# A minibinder along the strands of a DUF2845 protein

A tyrosine stands out from a strand in the middle of this site, offering a ring to pack against and a hydroxyl to hydrogen bond with. It belongs to the target, a DUF2845 domain-containing protein from Acinetobacter, and an 84-residue minibinder lays one of its own strands alongside it. The structures and binding outcomes described here all come from prediction, and none has been measured.

Target sequence: MKKLLLALALLSSANAFAVDARSIRTTTDIVEYNDSVGTMMSKLGRPDGKYEYSGRDARGKLVFFTDFYYSIDGLKYTITVLEGKIYRIQWER

Starting binder: DPNPGMKMLIFRLLDLDKDDKVLNTGRIYVTKPGPDTGKLPVDEPAENVALEIEAPGDVKAVGEQLPSKDPLVPRWRVTVIDLQ

This is the structural model for those sequences.
């Protein structure tokens, strides 16, 4: 029992890998960097959730980020939005 | 209801060496049980931090800080156990 839990913990640590993507291709649409949130939701539907936080941009200005979560074709996508537009797309298994 | 079907949790990253100064705040909105991960960027590295979670009474969740390669970008994981 403890050996199985140890193996799961090791796999969890190794699986904290996120992959950058420039776009998400669906059957009918492409969602990509710099698309508006409205376009994103029109194409992908309602997100599984969202996460709002603050950080600094490259110039040191305090900005607000929103991450939207989607599950698409067995992948967990995190779409980061800044000022109403897609800033970053990442996925993980 | 601007977030229908979502429950909101508030995360606060506290600097325990500075009288629990709030370093950053995040708000997560979830629709289903399970783990989510996110970031709480800070302006300066902090070695002794705690994650404070404020959740509605009908949400049961646990949280933990994750390892991060960037000391200015602490990471967290929340696992929602029960959500109505």
């Amino acid at each position: 029992m403890k050996k199985l839990l140890l193996a799961l913990a090791l796999l969890s640590s190794a699986n904290a890998f996120a992959v950058d993507a420039r776009s998400i291709r669906t059957t009918t649409d492409i969602v990509e960097y710099n698309d508006s949130v409205g376009t994103m939701m029109s194409k992908l539907g309602r997100p599984d959730g969202k996460y709002e936080y603050s950080g600094r941009d490259a110039r040191g200005k305090l900005v607000f980020f929103t991450d939207f979560y989607y599950s698409i074709d067995g992948l967990k996508y995190t779409i980061t939005v800044l000022e109403g537009k897609i800033y970053r797309i990442q996925w993980e298994r | 209801d601007p977030n229908p079907g979502m429950k909101m949790l508030i995360f606060r990253l506290l600097d325990l060496d500075k009288d629990d100064k709030v370093l950053n705040t995040g708000r997560i909105y979830v629709t289903k049980p399970g783990p989510d991960t996110g970031k709480l960027p800070v302006d300066e590295p902090a070695e002794n931090v705690a994650l404070e979670i404020e959740a509605p009474g009908d949400v049961k969740a646990v949280g933990e800080q994750l390892p991060s390669k960037d000391p200015l970008v602490p990471r967290w994981r929340v696992t929602v156990i029960d959500l109505q």

That tyrosine is target Y51. The binder's second strand pairs with the backbone on either side of it, at target K50 and E52, while binder loops reach target D48 at one end of the site and R56 at the other. Each trial makes a substitution in the template, meaning the best design so far, and is judged against it.

## The paired strand and its flanking loops

The first trial is I28->L, and predicted affinity for the target improves. Binder position 28 lies on the second strand, where isoleucine and leucine both rest against target Y51 and Y69. The partners are unchanged, so the contacts alone do not explain the gain, though moving the branch one carbon outward may fit the two rings better. L28 is carried forward.

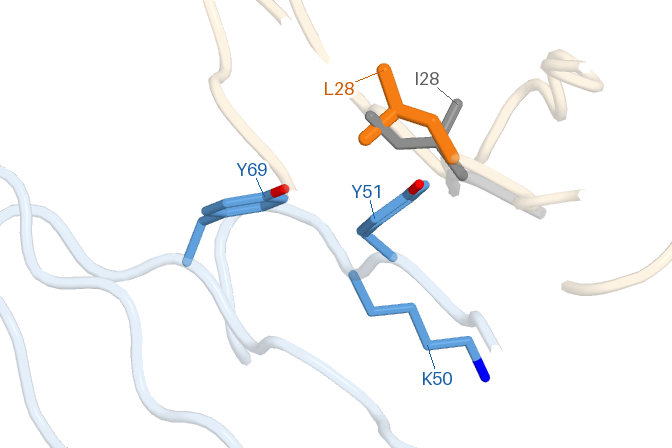
I28->L, with the old side chain in gray, the new one in orange, and target K50, Y51 and Y69 in blue. These views use one predicted model apiece and draw its polar contacts as dashes; the discussion ignores those that don't recur across predictions.

Modeling suggests that, upon T31->A, the binder loses much of its affinity. Binder T31, in the loop after the second strand, hydrogen bonds to the backbone of target D48. Alanine has no hydroxyl to offer, and the variant cannot be placed reliably on the target. The threonine probably pins this end of the strand pairing, and it stays.

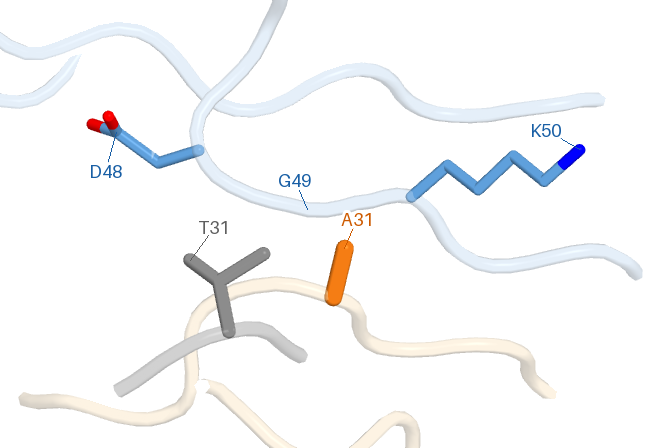
T31->A, laid onto the earlier design's pose, with target D48, G49 and K50.

D43->N presumably makes the binder inferior to the template. In a loop at the opposite end of the site, binder D43 forms a salt bridge with target R56. Asparagine still touches the arginine and hydrogen bonds to it, in a shifted pose. Since the two side chains are nearly the same shape, the missing charge is the likely cost.

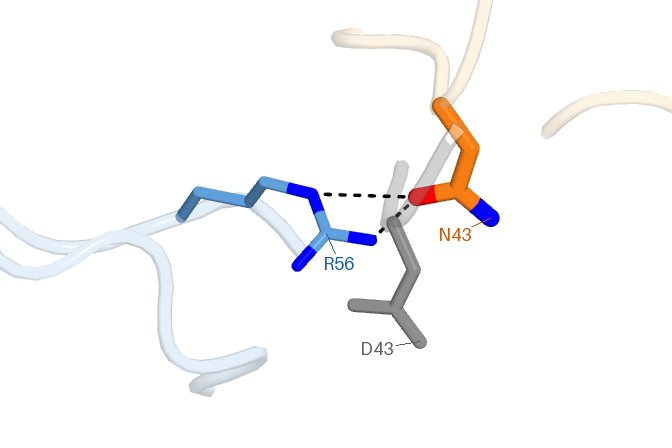
D43->N beside target R56.

Predicted binding by the P41->N variant trails far behind that of the template. Binder P41 is a loop residue lying against target Y53 and G55. Asparagine keeps the G55 contact and hydrogen bonds to the backbone of target S54, and as the pose moves, binder T31 adds a backbone bond to target D48. Those additions apparently cannot replace the proline's packing against Y53, or perhaps the stiffness it gives the loop.

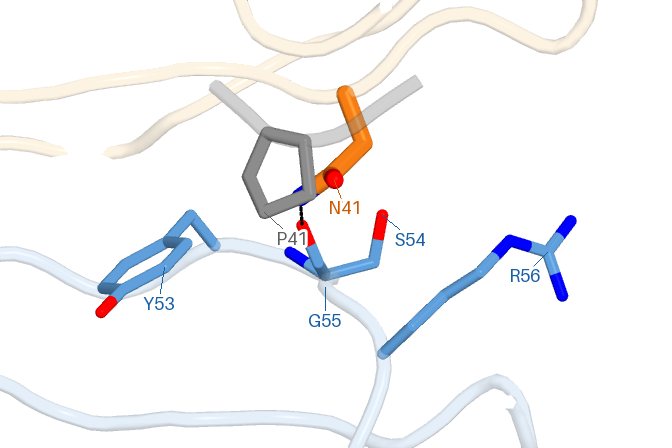
P41->N with target Y53, S54, G55 and R56.

The computed outcome of G26->S is a large loss. Binder G26, on the second strand, only grazes target Y51, E52 and Y53, yet with serine there the model finds no dependable binding arrangement. My reading is that even a small side chain is too much here, or that the backbone needs glycine's freedom. A position with little contact is not necessarily free to change.

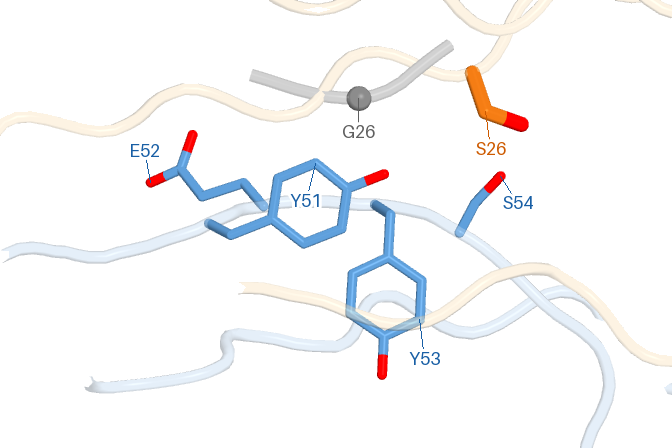
G26->S, laid onto the earlier design's pose, with target Y51, E52, Y53 and S54.

## Around target Y51 and Y69

The D36->H variant is predicted to be neither stronger nor weaker than the template. Binder D36, on the third strand, leans on target Y69, and histidine does the same, although the pose shifts. Trading the carboxylate for a small polar ring brings no new partner, which may be why little changes. The template keeps D36.

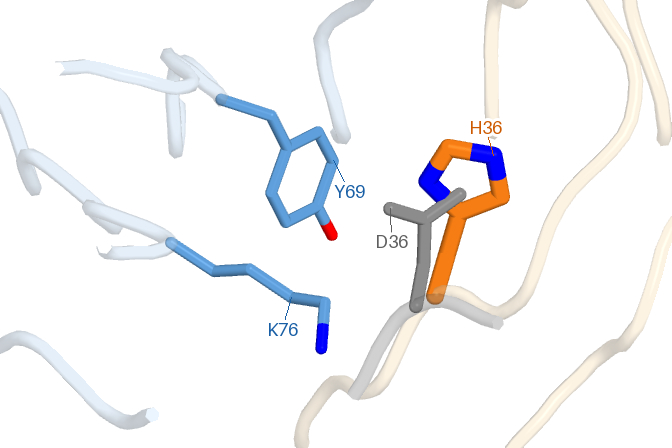
D36->H near target Y69 and K76.

With L28->Q, predicted affinity worsens sharply. The binder's leucine sits against target Y51 and Y69, whereas the glutamine variant has no trustworthy placement. Glutamine has enough reach, but it would put a polar amide against two aromatic rings, probably without repaying the cost of shedding its water.

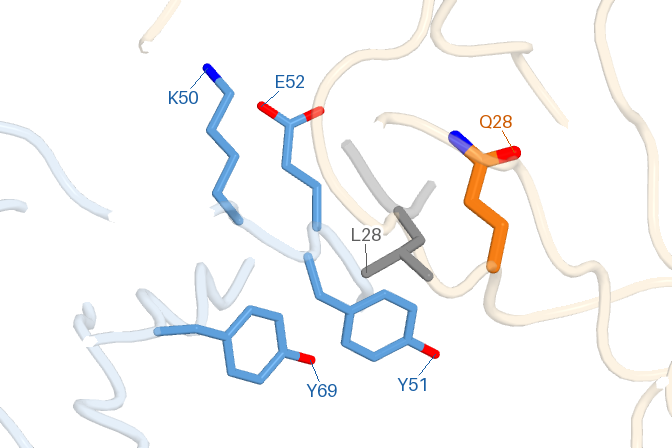
L28->Q, laid onto the earlier design's pose, with target K50, Y51, E52 and Y69.

Modeling suggests that L28->V also costs the binder a great deal of affinity. Again no convincing complex emerges to show what replaces leucine's contacts with the two target tyrosines. Valine is hydrophobic, but it is shorter and, like isoleucine, branches next to the backbone. Taken together, the four residues seen here suggest that the position needs nonpolar character and reach, with leucine's shape fitting best.

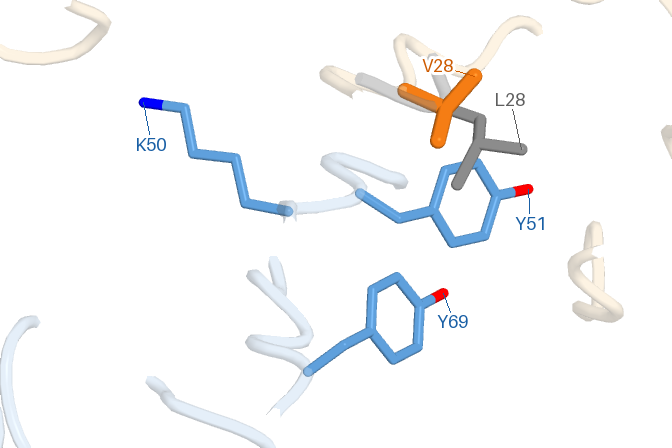
L28->V with target K50, Y51 and Y69.

W76->F is expected to leave the binder on par with the template. From the sixth strand, binder W76 both touches target Y51 and hydrogen bonds to it. Phenylalanine keeps no consistent contact with the target, but the pose adjusts and binder K39 gains a salt bridge to target D67. Either the tryptophan contributes little or the new bridge makes up for it. The substitution is not kept.

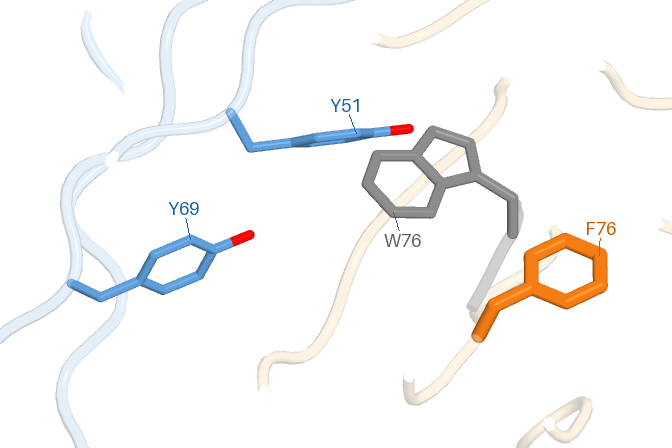
W76->F with target Y51 and Y69.

## The loops facing target R46 to G49

Modelled binding by the M6->F variant resembles that of the template. There, binder M6 is a loop residue that just brushes target R46, P47 and G49. Phenylalanine settles against R46 and G49, and in the shifted pose binder P67 meets target F17. This extra packing at the rim appears to be worth little, and M6 stays.

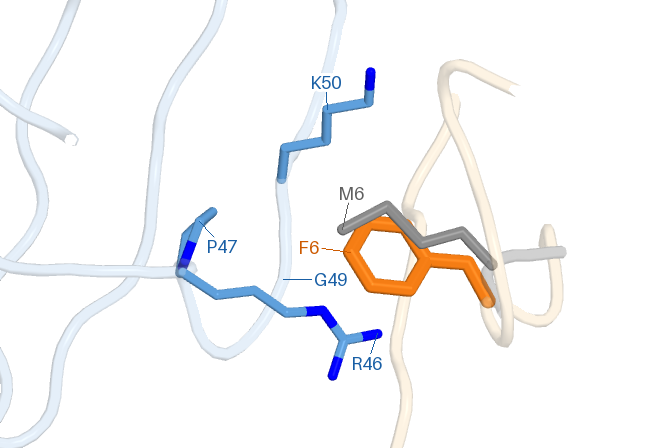
M6->F with target R46, P47, G49 and K50.

For K32->N, the predicted outcome is a large loss. Binder K32 lies along target D48 and forms a salt bridge with it, while the shorter, neutral asparagine holds no lasting contact. The pose moves, and hydrogen bonds disappear elsewhere: binder Y29 to target E52, the binder T37 backbone to target Y69, and binder W76 to target Y51. This loop lysine therefore seems to help position the whole binder, and it is retained.

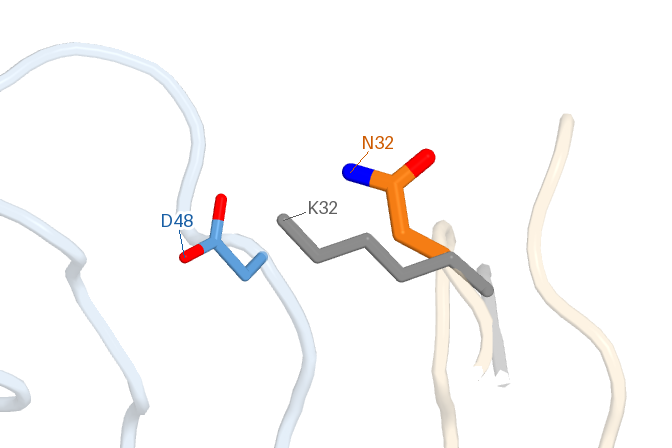
K32->N beside target D48.

## The third strand across the target's sheet

The G38->V variant is predicted to be a stronger binder than the template. Binder G38, on the third strand, hardly reaches target Y51, whereas valine packs against it. The pose shifts, and binder W76 loses its hold on Y51. Meanwhile, binder K39 leaves the like charge of target R88 to form a salt bridge with target D67 and a hydrogen bond with T80, and binder P67 meets target F17.

Valine suits a strand and supplies nonpolar surface where glycine has none, so the gain plausibly reflects both direct packing and the rearrangement around it. V38 joins L28 in the template.

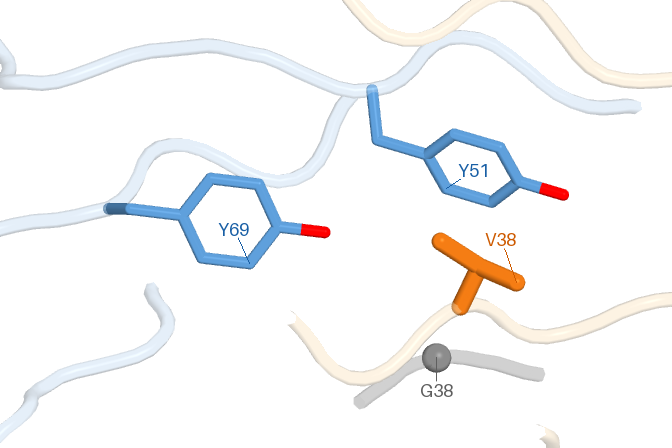
G38->V with target Y51 and Y69.

The next trial is D36->F, and predicted affinity improves. In the current template, binder D36 touches target Y69 and forms a salt bridge with target K76. Phenylalanine gives up that bridge and lies against target D48 and Y69. Binder T31 gains a backbone bond with target D48, and binder R75 a salt bridge with target E92. Hydrogen bonds are lost from binder Y29 to target E52 and from the binder P35 backbone to target K76.

A large nonpolar ring may cover this patch better than aspartate or histidine does, although histidine was tried before V38 was present, so the comparison is imperfect. F36 is carried forward.

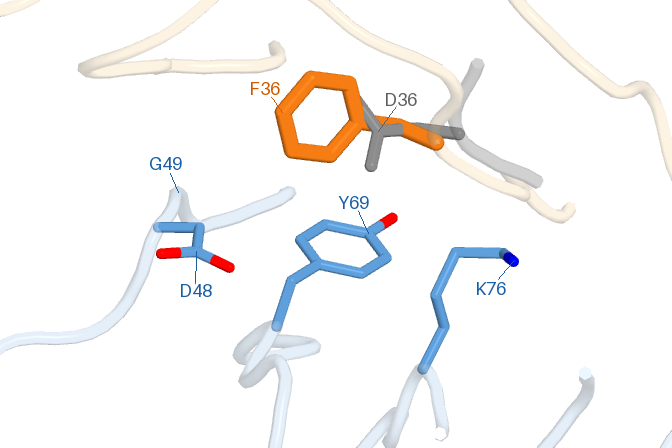
D36->F with target D48, G49, Y69 and K76.

## The target's N-terminal stretch and the nearby sheet

Modeling suggests that, upon P67->M, the binder retains its affinity. Binder P67, in a loop, now rests on target A16, and methionine contacts target F17 instead. As the pose shifts, binder M8 and I10 meet target M1, while binder R12 comes close to the like charge of target K3. These peripheral contacts may cancel out or simply carry little weight. The template is unchanged.

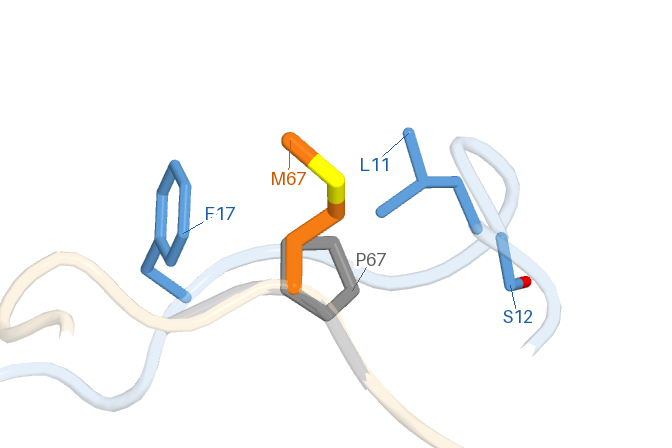
P67->M, with the old binder laid onto the new pose, near target L11, S12 and F17.

K39->P is likewise predicted to put the binder on par with the template. Binder K39, on the third strand, touches target Y53, pairs with D67, and hydrogen bonds to T80 and Q90. Proline loses the polar side-chain contacts but keeps the backbone hydrogen bond to target Y51, and it packs against both Y51 and Y53.

Elsewhere, binder L51 and I53 form backbone bonds with target A7 and L5, and binder E52 touches target L4. The contacts of binder P67 with target A16 and binder R75 with target E92 are lost. With so much exchanged, the tie cannot tell us that lysine's bonds are worthless, and K39 stays.

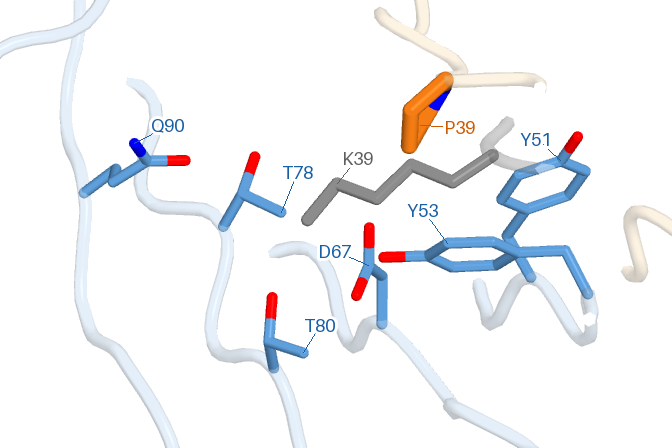
K39->P with target Y51, Y53, D67, T78, T80 and Q90.

Computed binding by the K69->E variant resembles that of the template. Binder K69, in a loop, only skims target A18, and glutamate makes similarly faint contact with target F17. Neither has a charged partner on the target, which probably explains why reversing the charge matters so little. The substitution is not kept.

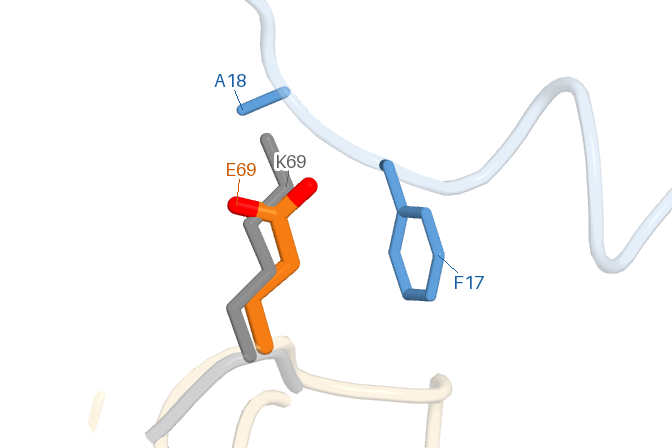
K69->E near target F17 and A18.

## The interface as a whole

The best design in the series is I28->L + G38->V + D36->F. It is predicted to bind far better than the starting design, and its interface is modelled with confidence.

Final binder: DPNPGMKMLIFRLLDLDKDDKVLNTGRLYVTKPGPFTVKLPVDEPAENVALEIEAPGDVKAVGEQLPSKDPLVPRWRVTVIDLQ

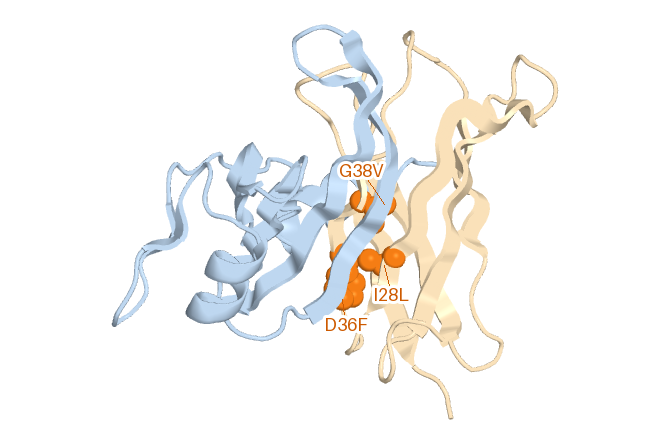
The final complex, with the target in pale blue, the binder in pale orange, and the side chains that differ from the start as orange spheres.

The predictions favor a binder that pairs a strand with target K50 and E52, here through the backbone of R27 and Y29, and covers the neighboring tyrosines with nonpolar side chains. That means leucine at binder position 28 against target Y51 and Y69, valine at 38 against Y51, and phenylalanine at 36 against Y69 and D48.

They also favor securing both ends of the site. Target D48 is best met by the hydroxyl of binder T31 and the positive charge of K32. At the other end, binder P41 fits against target Y53 and G55, and the negative charge of binder D43 complements target R56.

Binder positions 6, 39, 67, 69 and 76 each tolerate the one alternative tried, without a predicted gain. The changes to avoid, by these predictions, are a short or polar residue at 28, even a small side chain like serine's at 26, loss of the hydroxyl at 31, exchanging the proline at 41 for asparagine, and neutralizing the charge at 32 or 43.